Editing a minibinder against a GreA/GreB family elongation factor

The target is a GreA/GreB family elongation factor from a Pseudomonadota bacterium.

Target sequence: MDKQKLVGQILTELTVKYETLCQAAKASHDIATHEDSKAENEYDTRGLEASYLAGAQSKRAIELEQAISIYKTLKIKDFGPEDSIDLTALVELESEGRNSFYFIGPEGGGMKLHQEGETVVVITPESPLGKSLMEKEIDDDVEVTKGIAMKSYSIVDLY

Starting binder: RRRRRRRRRRRRRRVAQQIVRIILASDLDDETLETIIDILEILIAFLRRRIQELTSSGTASSTEIQILRAILQFLQDIRDALFESGIR

The predicted pose of the binder on its target:
């Protein structure tokens, strides 16, 4: 797998979401401020609802813009078998006989990427799984909990 | 043949995935999600133990045990999906 390509896929997905959200926020703003959307009776809240939605959409768009900026300047490290897991690591984990791939990125946790028939899930260092993996090495075992549930993983490979 | 069993498994997984999507789309806080996972773990453990007891005693029909195993797998699918979403 090619980490430069994975980051490119992340940027593409973030950019599409950003552009979509900007278009939605503009549409909501146009509804909220358009002369024809004046309150025609005291029960007509369409302008007010559109104004609230436009604000919320703009805030999320700003968050996406910040994530895109972070990824554009991100330095991708190469990891060897003696290295400790850190930001930009691509980690192969094994649990219950199944292998899975995770990319440790600064933003976009939960995003699913596909490369060469494999699914890669983005996780952040602050997520439960990401926290458990930071500073670990190949052949280490980690446990992750949510409530009383737990799952064990073995670190198989690092790139 | 095996076609009918395969269709039933695929349908159950699809329904489980729909339930998970509804739960996740409900914008539940972490504490509520953890509570749901905890309840599922308790139900799964209870059902696993009950199936083991019925299987060992030989007092339940094969059909009854198969139904209980299907319910068990359904709950495990939901629990697994919610857990994976909560740790990523």
């Amino acid at each position: 797998m090619d980490k430069q390509k994975l980051v490119g896929q992340i940027l593409t997905e973030l950019t599409v979401k950003y552009e979509t959200l900007c278009q939605a926020a503009k549409a909501s703003h146009d509804i909220a401020t358009h002369e024809d959307s004046k309150a025609e009776n005291e029960y007509d809240t369409r302008g007010l609802e559109a104004s609230y939605l436009a604000g919320a959409q703009s805030k999320r768009a700003i968050e996406l813009e910040q994530a895109i900026s972070i990824y554009k300047t991100l330095k991708i490290k190469d990891f060897g078998p003696e290295d400790s897991i850190d930001l930009t690591a691509l980690v192969e984990l094994e649990s219950e006989g199944r292998n899975s791939f995770y990319f440790i990125g600064p933003e976009g946790g939960g995003m699913k990427l596909h490369q060469e028939g494999e699914t890669v899930v983005v996780i952040t260092p602050e997520s439960p799984l990401g926290k458990s993996l930071m500073e670990k090495e190949i052949d280490d075992d980690v446990e992750v909990t949510k409530g009383i549930a737990m799952k064990s993983y073995s670190i198989v490979d690092l790139y | 043949r095996r076609r009918r069993r395969r269709r039933r498994r695929r349908r159950r997984r699809r329904v489980a995935q729909q339930i998970v999507r509804i739960i996740l789309a409900s914008d539940l806080d972490d504490e509520t999600l953890e509570t749901i996972i905890d309840i599922l773990e308790i139900l799964i453990a209870f059902l696993r133990r009950r199936i083991q007891e019925l299987t060992s005693s030989g007092t339940a029909s094969s059909t009854e045990i198969q139904i209980l195993r299907a319910i068990l797998q359904f709950l495990q699918d939901i629990r697994d999906a919610l857990f994976e979403s909560g740790i990523r």

Every structure and effect described here comes from computation, and none has been checked by experiment.

The first candidate, D30→P/I37→F, ranks lower than the starting binder. Both edits fall in the binder's second helix, where proline can disturb backbone hydrogen bonding and phenylalanine adds bulk. Neither sequence is placed reliably on the target, so contacts cannot explain the difference. The starting binder remains the best design so far.

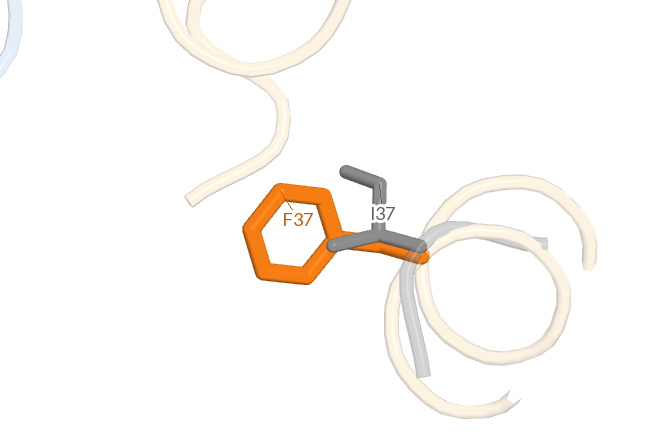
Binder edit I37→F, with the old binder overlaid on the new pose and no target residue near enough to draw; close-ups show old side chains in gray, new ones in orange and target residues in blue. Each close-up shows one of several predicted models, with close polar atoms joined by dashes; the text follows the consensus of the predictions, so the two can differ.

With Q66→E/R88→A, predicted affinity is higher, and the binder now has a well-defined position on the target. E66, in the third helix, makes no lasting contact. A88, at the binder's C-terminus, grazes the target's G110, V121, V122, I123 and S127. A small side chain may suit this partly hydrophobic surface better than a long, charged arginine, but the two edits cannot be separated. Both are carried forward.

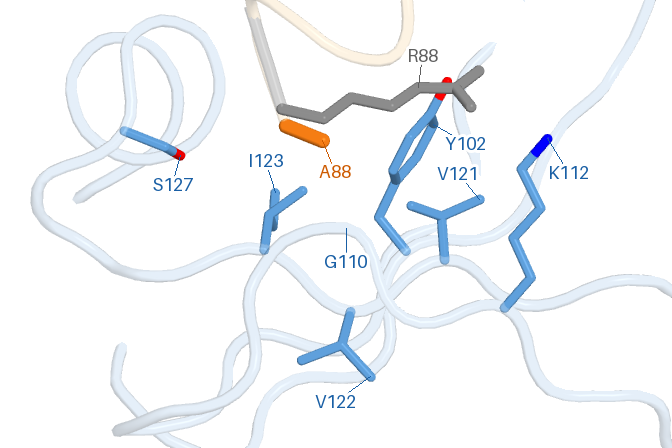
Binder edit R88→A beside target residues Y102, G110, K112, V121, V122, I123 and S127.

E41→Y is predicted to destabilize the complex. The glutamate, in the second helix, rests against the target's I148 and A149, whereas with tyrosine the binder's placement becomes uncertain. A rigid ring may fit poorly where a flexible chain lay. E41 stays.

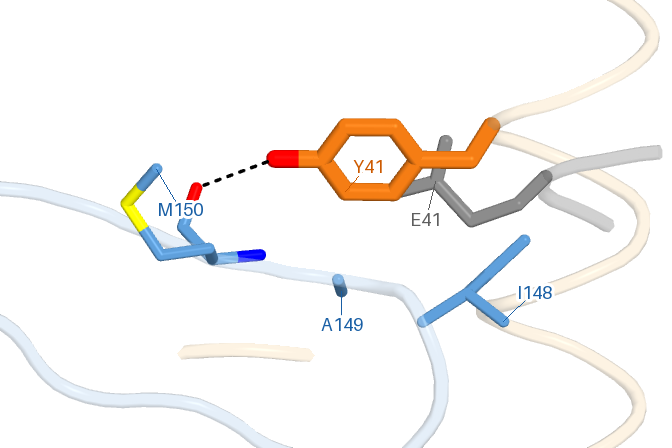
Binder edit E41→Y with target residues I148, A149 and M150.

E41→Q is predicted to bind worse than the best design so far. Glutamine is about the size of glutamate but uncharged, and it too leaves the model unsure where the binder sits. Bulk alone therefore cannot account for this position's sensitivity, and the contacts with the target's I148 and A149 offer no clear explanation. The edit is dropped.

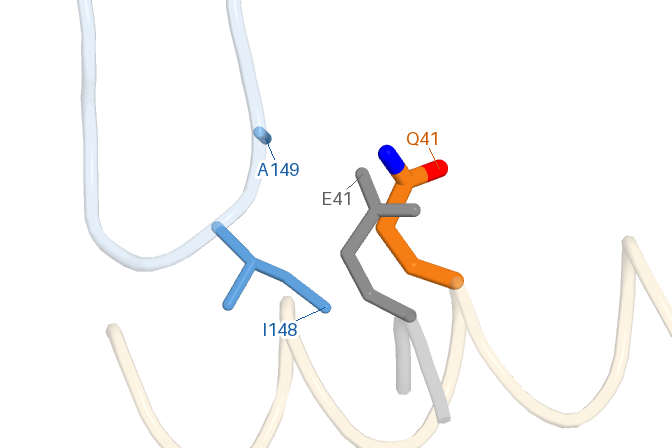
Binder edit E41→Q near target residues I148 and A149.

For I37→V/A60→G/Q73→A, the ranking is essentially unchanged. I37 only brushes the target's K146 and A149, and the shorter valine still brushes A149. Binder positions 60, in a loop, and 73, in the third helix, have no consistent partner before or after. Elsewhere, the binder's D38 gains contact with the target's G147, and its I87 with the target's K146, to no evident benefit. None of the edits is kept.

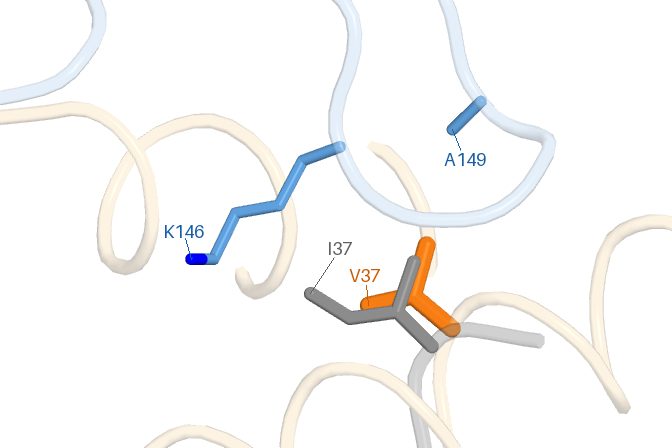
Binder edit I37→V with target residues K146 and A149.

I37→Y/D38→F/F83→W lowers predicted affinity, and the complex loses its defined arrangement. Before these edits, the binder's D38 lies against the target's I148 and hydrogen-bonds to its backbone, which a phenylalanine side chain cannot do. F83, in the third helix, nestles among the target's K146, A149, M150 and K151, while I37 is peripheral. All the replacements are larger, so crowding is plausible, though no single edit can be blamed. The candidate is set aside.

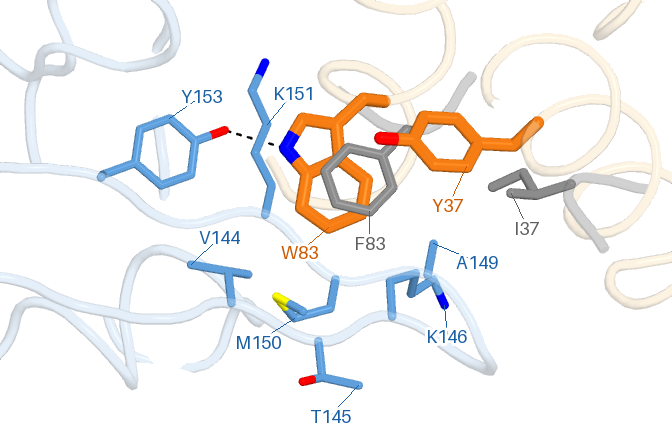
Binder edits F83→W and I37→Y with target residues V144, T145, K146, A149, M150, K151 and Y153.

The candidate I44→A/I87→V ranks lower and has no dependable placement on the target. I87, at the end of the third helix, sits against the target's P128, L129, V144 and Y153 and shares a backbone hydrogen bond with L129. I44 has no regular target partner but may help hold the binder's helices together. Either shortened side chain could be responsible, and neither is adopted.

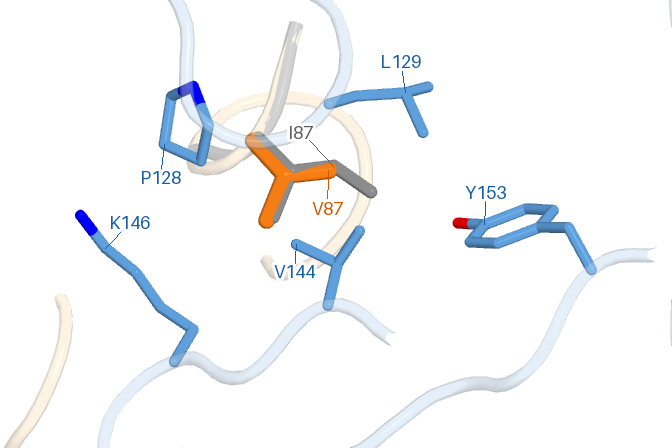
Binder edit I87→V with target residues P128, L129, V144, K146 and Y153.

A25→G/D38→V/I87→V is predicted to stabilize the complex. G25, in the first helix, stays clear of the target, as the alanine did. V38 gives up aspartate's hydrogen bond but offers the target's I148 a hydrophobic partner. V87 no longer reaches the target's Y153, yet keeps P128, L129, V144 and the backbone bond. Valine is thus acceptable here, which suggests that the preceding loss came from I44→A or from that combination.

The surrounding interface shifts too. The binder's R48 forms a salt bridge with the target's E96, its Q76 meets the target's R98, and its I37 settles against the target's A149. Meanwhile, the binder's E34 loses a hydrogen bond to the backbone of target G147, and its E41 leaves target I148 and A149. The gain belongs to the edits as a group, and this becomes the best design so far.

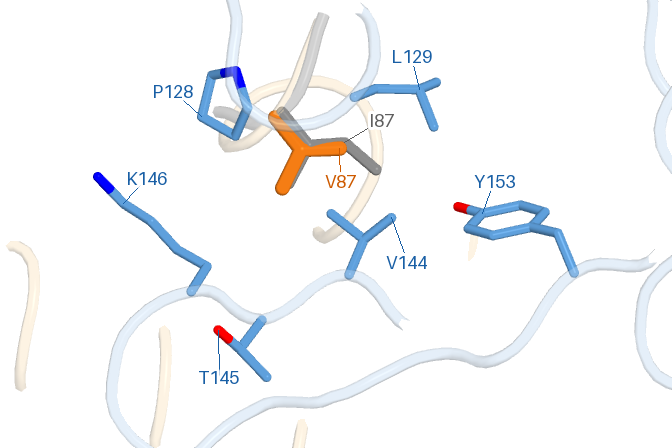
Binder edit I87→V among target residues P128, L129, V144, T145, K146 and Y153.

Q76→F/F83→A is predicted to bind far worse, with no trustworthy model of the complex. Both edits are in the third helix. Q76 hydrogen-bonds to the target's R98, a role phenylalanine cannot fill. F83 covers the target's V144, A149, M150, K151 and Y153, and alanine would leave much of that largely nonpolar patch bare. Either loss could be costly, and both original residues stay.

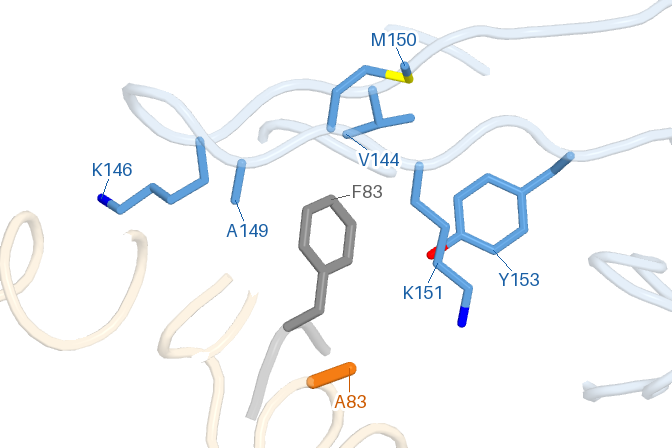
Binder edit F83→A, overlaid on the earlier design's pose, with target residues V144, K146, A149, M150, K151 and Y153.

Predicted affinity is much lower for V38→L/R79→M, and the binding arrangement again becomes uncertain. Leucine is longer than valine and branches differently, so it may fit less well against the target's I148. The binder's R79, in the third helix, lies near the target's similarly charged K151, and methionine might be expected to relieve that repulsion. Any such relief fails to rescue the pair, which is discarded.

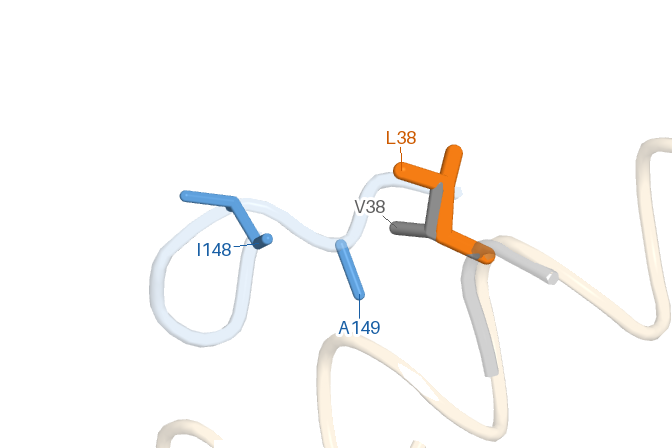
Binder edit V38→L, overlaid on the earlier design's pose, with target residues I148 and A149.

E41→Q, now made on the design carrying G25, V38 and V87, ranks higher. Here the glutamate only skims the target's M150, whereas glutamine hydrogen-bonds to that residue's backbone. An amide can donate a hydrogen bond as well as accept one, which may explain the gain. The binder's R48 also lies closer against the target's E96, and its Q76 gains a hydrogen bond to that glutamate. The same edit ranked lower when position 41 rested on the target's I148 and A149, so its value appears to depend on its surroundings. Q41 is carried forward.

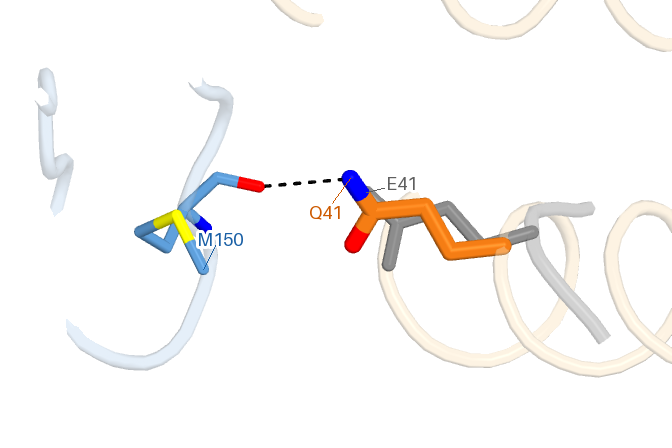
Binder edit E41→Q beside target residue M150.

E34→W is predicted to destabilize the complex substantially. The glutamate, in the second helix, lies along the target's K146 and G147, while tryptophan contacts K146 and A149. The binder's I37 loses its hold on target A149, and the recently gained contacts of its R48 and Q76 with target E96 disappear. The large ring may nudge the binder out of position, and it also removes a negative charge beside a lysine. E34 is retained.

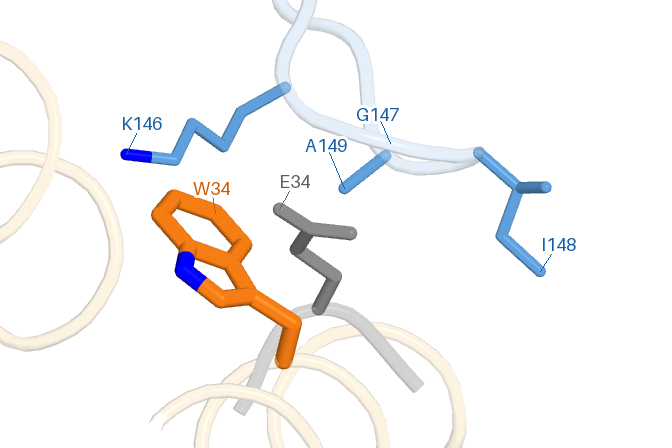
Binder edit E34→W with target residues K146, G147, I148 and A149.

E34→R/E84→F ranks far lower, and the binder can no longer be placed with assurance. Arginine would put a positive charge beside the target's K146. E84, in the third helix, touches the target's Y102 and V121 and hydrogen-bonds to Y102, a bond that phenylalanine cannot preserve. Both are plausible causes, and neither edit is kept.

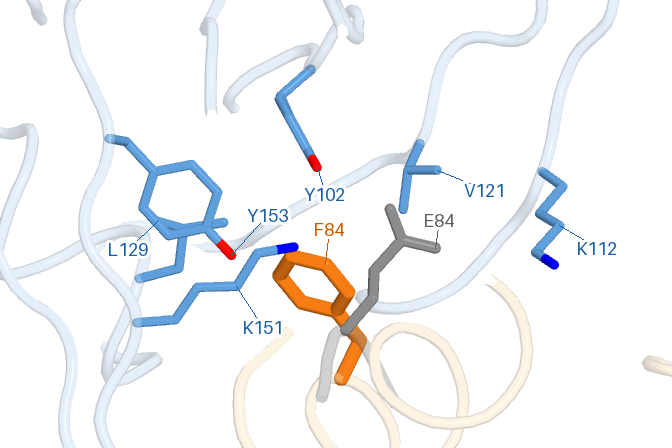
Binder edit E84→F with target residues Y102, K112, V121, L129, K151 and Y153.

D29→P/G86→L is predicted to bind better. Position 29, in the loop before the second helix, has no stable target contact with either residue, although proline may stiffen the loop. G86, in the third helix, only just reaches the target's P128 and K146. Leucine lies against K146, probably using the lysine's hydrocarbon stem, and it generally suits a helix better than glycine. The binder's E34 also gains a salt bridge with that lysine. The credit cannot be divided, and both edits join the best design so far.

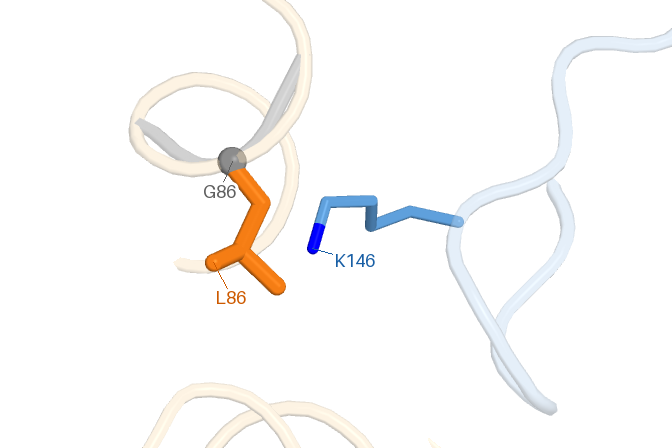
Binder edit G86→L beside target residue K146.

Q73→A leaves predicted affinity about the same. Glutamine and alanine both make only glancing contact with the target's R98, suggesting that this side chain contributes little. Q73 stays.

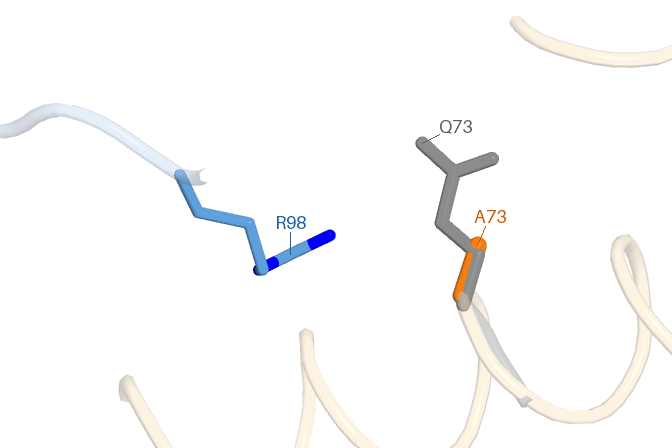
Binder edit Q73→A near target residue R98.

The best design overall carries A25→G/D29→P/D38→V/E41→Q/Q66→E/G86→L/I87→V/R88→A. It ranks far higher than the starting binder, and its interface is predicted with confidence.

Final binder: RRRRRRRRRRRRRRVAQQIVRIILGSDLPDETLETIIVILQILIAFLRRRIQELTSSGTASSTEIEILRAILQFLQDIRDALFESLVA

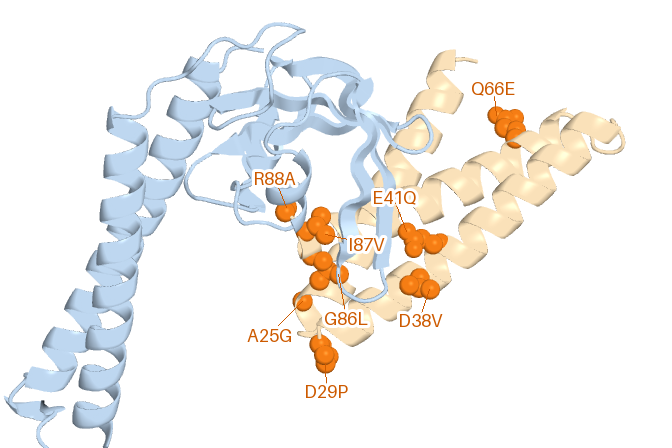
The whole final complex, with the target in pale blue, the binder in pale orange and side chains that differ from the start as orange spheres.

Against this target, the predictions favor a binder whose second and third helices combine close hydrophobic fit with complementary charges. In the third helix, aromatic F83 covers the target's V144, A149, M150, K151 and Y153, aliphatic V87 meets the target's P128, L129 and V144, and L86 lies along the target's K146. In the second helix, I37 and V38 give the target's A149 and I148 modestly sized nonpolar partners. With these in place, an amide at binder position 41 can reach the backbone of target M150.

Around this core, the modelled interface pairs the binder's acidic D30 and E34 with the target's K146, and its basic R48 and R79 with the target's E96. The binder's D77 and D80 form salt bridges with target R98, and D80 also with target K151. Binder Q76 and E84 hydrogen-bond to target E96 and Y102, respectively. Many of these roles rest on the modelled structure alone or on edits made in groups.

The predictions disfavor tryptophan at binder position 34 and, in the setting tried, tyrosine at 41. Less certainly, they argue against enlarging I37 or V38, changing the size of F83, shortening I44, reversing the charge at 34, or making Q76, R79 or E84 nonpolar. They favor a small residue at 88, with the same caveat about grouped edits, and show no preference between glutamine and alanine at 73.